Student: The target is a DUF192 domain-containing protein from Alphaproteobacteria: MQRVAVAFVVMLTASLSATAAEVQPLEIVTKSGVHVFSVEMAKTEQERATGLMYRKELAEGRGMLFDFSPEQQVSMWMKNTFIPLDMIFIRSDGRILRIAENTEPHSEKIISSGGLAKGVLEVIGGTARKYGIQAGDRVAHPLFGTR

The starting design is a 94-residue minibinder: RNEGEVADIDEEGTEFHVQWERRRDEDGRPYLEVYLIYDPNSPPLTRERIARVIADALEVDEAAVLANMEVEPPQPLGRYNVTLVRLDNIEINL

A model of the two together, with the target as the first chain:
Amino acid sequence: MQRVAVAFVVMLTASLSATAAEVQPLEIVTKSGVHVFSVEMAKTEQERATGLMYRKELAEGRGMLFDFSPEQQVSMWMKNTFIPLDMIFIRSDGRILRIAENTEPHSEKIISSGGLAKGVLEVIGGTARKYGIQAGDRVAHPLFGTR
Amino acid sequence: RNEGEVADIDEEGTEFHVQWERRRDEDGRPYLEVYLIYDPNSPPLTRERIARVIADALEVDEAAVLANMEVEPPQPLGRYNVTLVRLDNIEINL
């Protein structure tokens, strides 16, 4: 009996290194001018659930942009979050819907968008007050089709 | 008080954390935002069950809750589900 040699297809397993956190520019247009941030992206459910948890610091001008596509009602909290944050809820057109300022570290209080949001920008607490960022201001970033 | 939280176990054995907050609409009319925080493996949240959980937590009439609530779809938050409920025309004394 002759055994048929089956062609061995080697699946190339590419080891994907954990991608280094990629920062992207984000701009907020306010009455006082344009303010630029370098933001990490949170796109997967796991990335959004972790967010800025366990971070001991977040530099001014840095942040995290949560992608909640498609636009939806969003709930956030400060569980396992050691640093105070401003949470900026952003509509699909890039307009700021709501800002929760100086959120309490470790709090499990639900913080709601209060409407349909496509993204949430988290920055160090006090940022919105410092730069005069308000509801209705425009965020420029590819997520919102505004850059 | 403009906000609060109550935790208890309902008749079906699910622990609910019930957070609430007073809000105003565009016309200045008051309403309540209520957040039910619970294990996603809980038995189904029927409208009747939601109304009972809220009524017990806020110490208000269950029939009034059921008649005046608007319930949003559940959303994940960490290992929990969160169900947002809007209540119009409900007075609470908590």

How does it sit?

Tutor: Every structure and binding effect we discuss is computed, not measured. Binder Q19 hydrogen-bonds to the backbone of target E108 and I110, while binder E3 pairs with target K109. The binder's Y35 and I37 cover target I110, its L77 and Y80 lie against target W77, and its Q75 and L84 meet target Q73.

Student: If the binder carries Q19Y and L77K, does binding get stronger?

Tutor: No, it is predicted to weaken greatly. The parent sequence has Q19's backbone bonds and L77 against target W77, but the variant has no reliable placement. Neither substitution can be blamed alone.

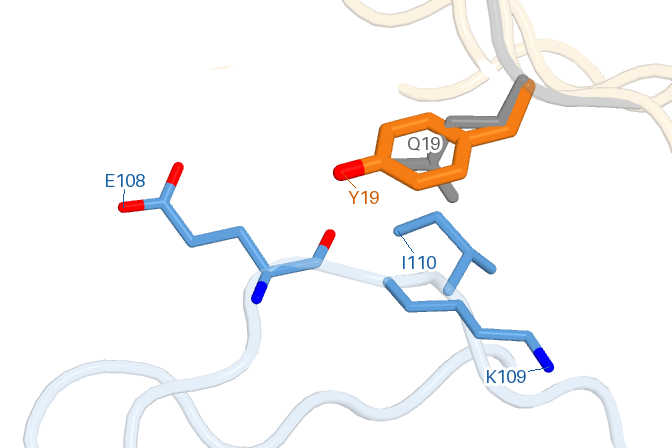
Q19Y overlaid on the earlier pose near target E108, K109 and I110, with the old side chain gray, the new orange and target residues blue. The close-ups each come from a single predicted structure, whose polar contacts are dashed; the text goes by what most predictions agree on, which may be fewer bonds.

Student: Do P76H and L77Y leave binding better or worse?

Tutor: Much worse, by prediction. Binder P76 only grazes target E45, while L77 rests on target W77. Two larger rings may fit poorly, but the new pose is too uncertain to tell.

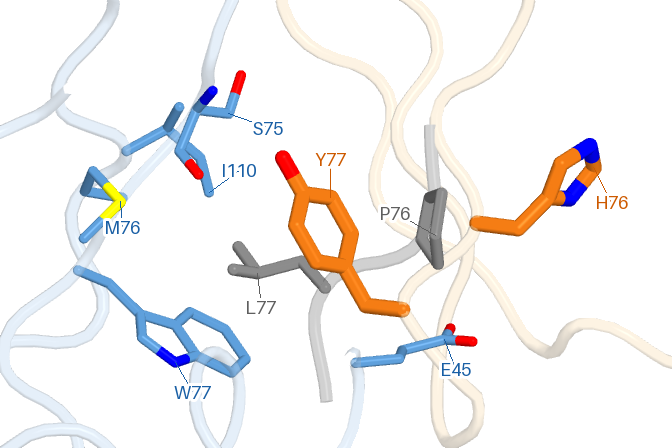
P76H and L77Y overlaid on the earlier pose near target E45 and W77.

Student: A variant with Q19E and V82T binds about as well as the parent sequence. True or false?

Tutor: False; predicted binding is far worse, with no dependable pose. Binder V82 only skims target S75 and I110. Glutamate lacks Q19's hydrogen-bond-donating amide, a plausible cause that this trial does not isolate.

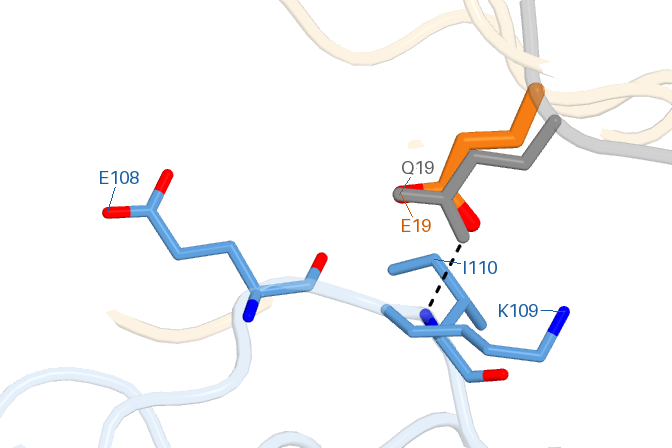
Q19E beside target E108, K109 and I110.

Student: Does E72N do anything at all?

Tutor: Yes, it strengthens predicted binding and joins the parent sequence. Binder E72 has no lasting contact, whereas N72 rests against target Q73, perhaps favoring a neutral amide there. Binder R23 and E33 also gain contacts with target R98.

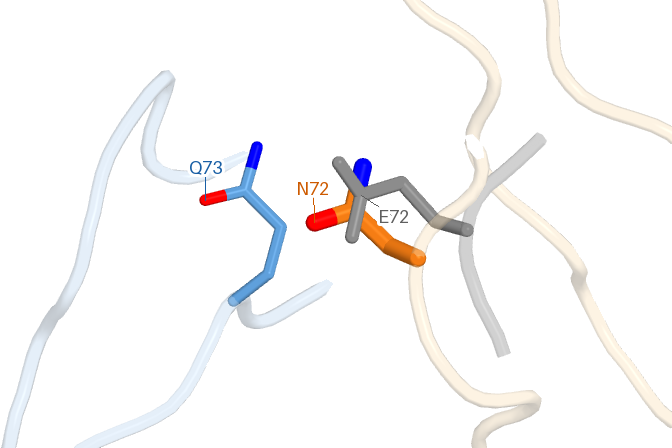
E72N beside target Q73.

Student: Does the G78D variant still hold on as well?

Tutor: Yes, and far better in the model, so it carries forward. Binder G78 hardly reaches target W77; D78 lies against it and forms a salt bridge with target K79, which may explain the gain. Elsewhere, binder R23 gains a hydrogen bond to target S112, and the new R98 contacts disappear.

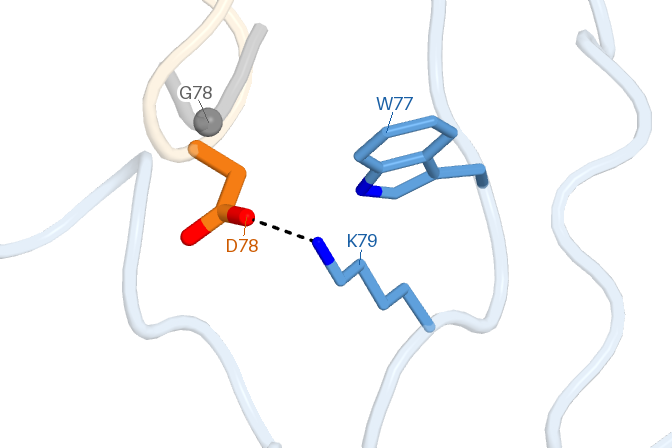
G78D beside target W77 and K79.

Student: Would Q19M with E33K be a step backward?

Tutor: Yes, predicted binding worsens sharply, and no trustworthy pose emerges. Methionine cannot reproduce Q19's backbone bonds, and lysine reverses the charge where binder E33 hydrogen-bonds to target S112. Either could matter.

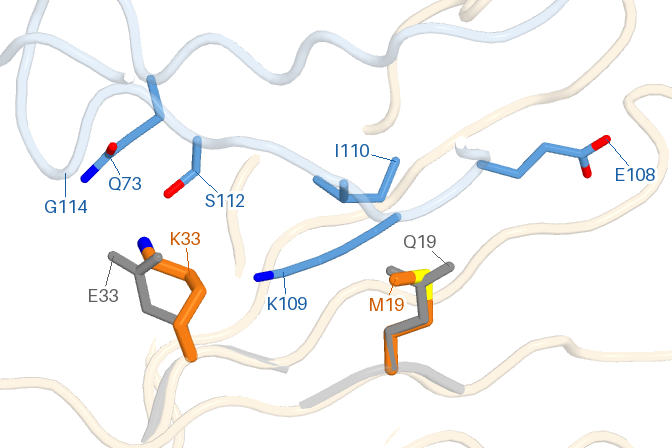
Q19M and E33K overlaid on the earlier pose near target E108, I110 and S112.

Student: With P40R and D78G, does binding get stronger?

Tutor: Yes, it is predicted to, and both enter the parent sequence. Binder P40 has no stable contact, while R40 forms a salt bridge with target E45. Restoring glycine gives up the bridge to target K79, but binder R79 also stops crowding that like charge. The contacts do not settle why losing a previously helpful aspartate is tolerated.

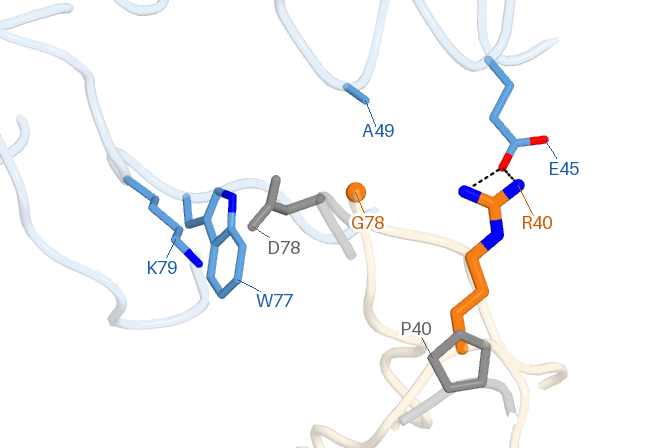
P40R and D78G with target E45, A49, W77 and K79.

Student: Is R40N better or worse?

Tutor: Neither; computed binding looks about equal, and R40 stays. Asparagine loses the salt bridge to target E45, suggesting that this pairing contributes little.

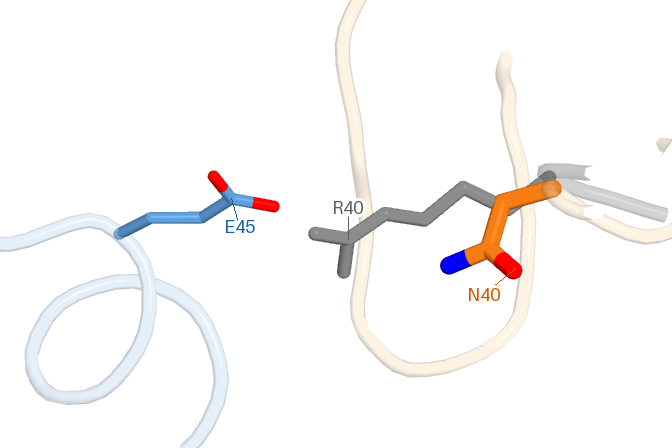
R40N near target E45.

Student: My claim is that Y35Q leaves binding about equal. True or false?

Tutor: True, as modelled, so the parent sequence stands. Binder Y35 touches target I110 and hydrogen-bonds to S112. Glutamine keeps the I110 contact and bonds to target S75 instead, so the ring seems dispensable.

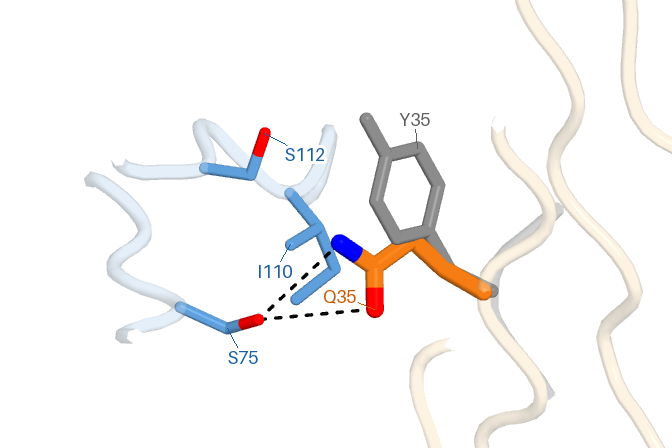
Y35Q among target S75, I110 and S112.

Student: Does Q19Y alone change anything?

Tutor: Yes, it greatly weakens predicted binding. Tyrosine touches target I110 but loses glutamine's bonds to the E108 and I110 backbone, and binder R23 and E33 lose theirs to target S112. This loop's backbone probably needs an amide's donor and acceptor, which a bulky ring cannot position alike.

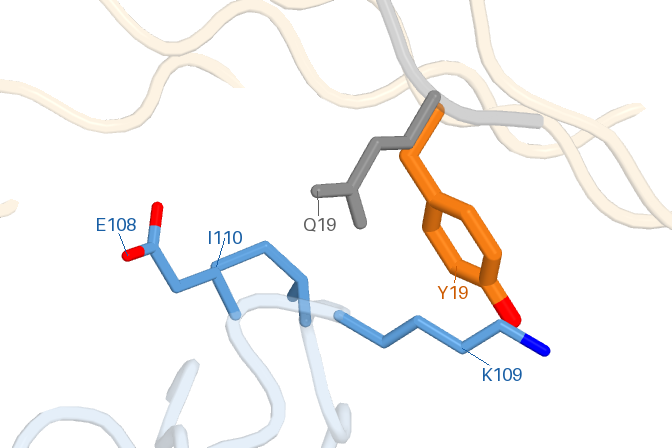
Q19Y beside target E108, K109 and I110.

Student: With Q75N and L77V, does the binder hold on as well as before?

Tutor: No, it is expected to hold far less well. Binder position 75 switches its backbone bond from target S75 to Q73, and V77 still touches target W77, but three binder residues lose hydrogen bonds to target S112. The shorter side chains may shift the whole interface.

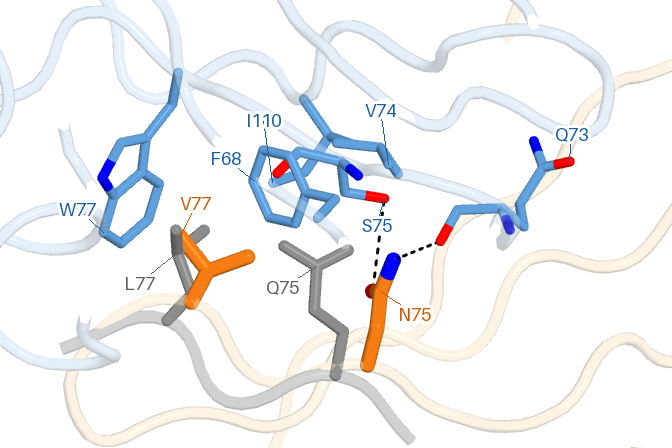
Q75N and L77V with target Q73, S75 and W77.

Student: Would R40K with L77P set the binder back?

Tutor: Yes, a long way in the prediction, leaving no credible pose. Lysine keeps the charge that pairs with target E45, so I suspect proline, which removes the leucine against target W77 and can distort a strand.

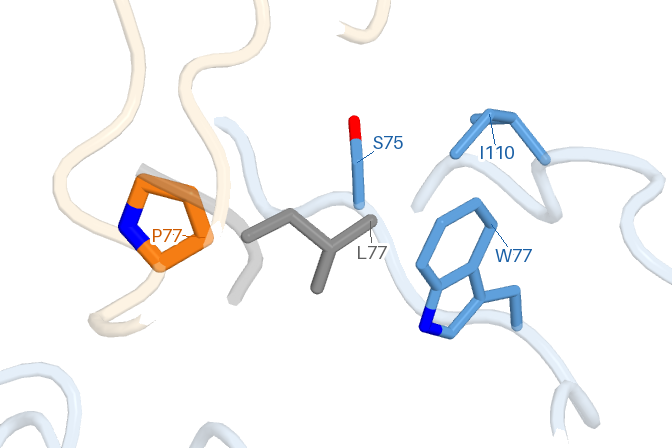
L77P near target S75, W77 and I110.

Student: If the binder carries R40A, does it bind more strongly?

Tutor: No, predicted binding stays about the same, and R40 remains. The bridge to target E45 again vanishes without evident cost, perhaps because water competes well for those charges.

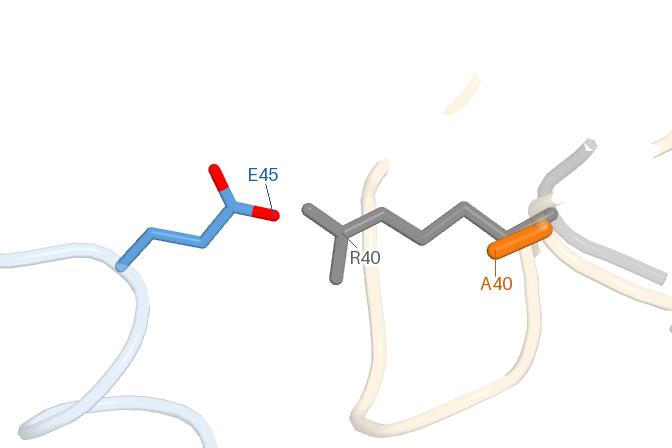
R40A near target E45.

Student: Are H17R and Y35A together better or worse?

Tutor: Better, by prediction, and both carry forward. Binder H17 has no persistent contact, whereas R17 forms a salt bridge with target E108. A35 keeps tyrosine's contact with target I110 but loses S112, which binder L84 now touches. Binder E21 also pairs with target K109. Charge matching may help, though neither substitution is tested alone.

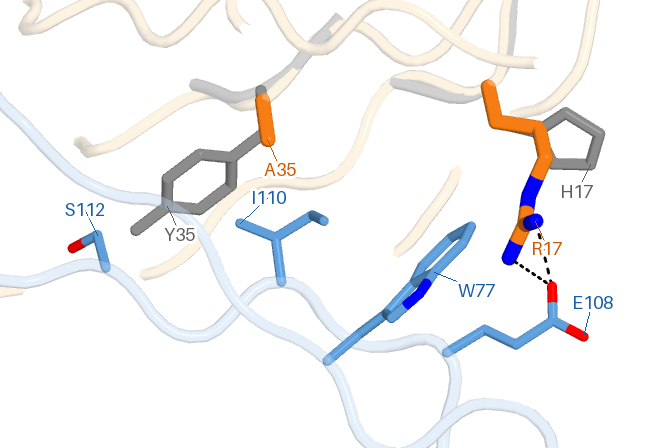
H17R and Y35A with target E108, I110 and S112.

Student: True or false: Q19A with A35Y binds about like the parent sequence?

Tutor: False; modelled binding is far worse. Tyrosine regains target S112, but A19 loses all of glutamine's contacts, and binder E21 loses its bridge to target K109. Since earlier parent sequences accommodate Y35, the missing amide is the likelier cause.

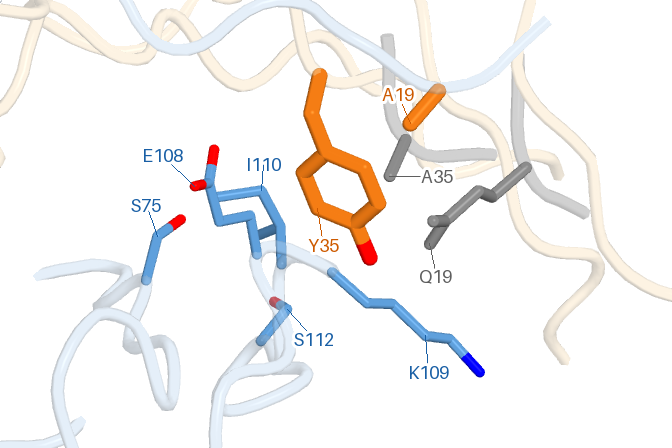
Q19A and A35Y with target E108, K109, I110 and S112.

Student: Do Q19M and R40A do anything to binding?

Tutor: Yes, they weaken it in the prediction. Methionine lies against target K109 and I110 without the backbone bonds, and salt bridges to target E45, E108 and K109 are lost. R40A alone is neutral in an earlier trial, which points toward Q19M.

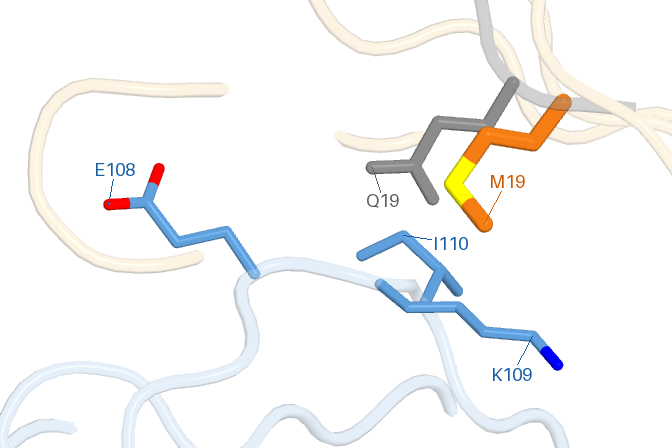
Q19M beside target E108, K109 and I110.

Student: Which design ranks highest overall?

Tutor: The one carrying H17R, Y35A, P40R and E72N, with a confidently modelled interface and far better predicted binding than the start: RNEGEVADIDEEGTEFRVQWERRRDEDGRPYLEVALIYDRNSPPLTRERIARVIADALEVDEAAVLANMEVNPPQPLGRYNVTLVRLDNIEINL

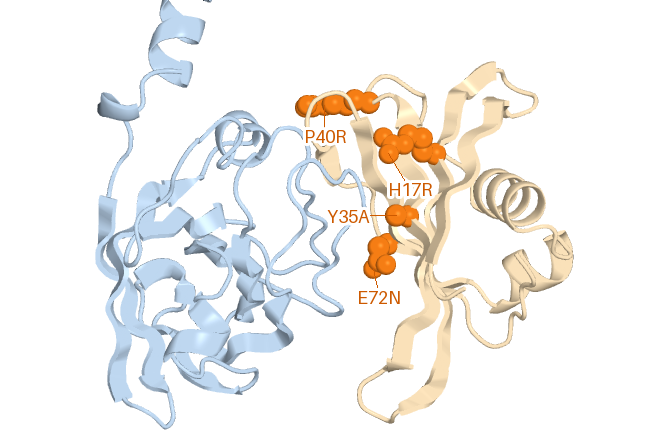
The final complex, with the target pale blue, the binder pale orange and side chains that differ from the start as orange spheres.

Student: What does this target want from a binder?

Tutor: The predictions favor glutamine at binder position 19, bonding to the backbone of target E108 and I110. They also favor leucine at 77 against target W77, although every replacement there comes with a second substitution. Around these, they favor asparagine over glutamate at 72, beside target Q73, and possibly arginine at 17, opposite target E108.

Binder position 35 accepts smaller side chains that still touch target I110, and position 40 does not need its salt bridge. Aspartate at 78 helps in one setting but is not essential. Avoid trading Q19's amide for charge, bulk or hydrophobic contact alone, and be wary of shortening, enlarging or kinking the residues from 75 to 77.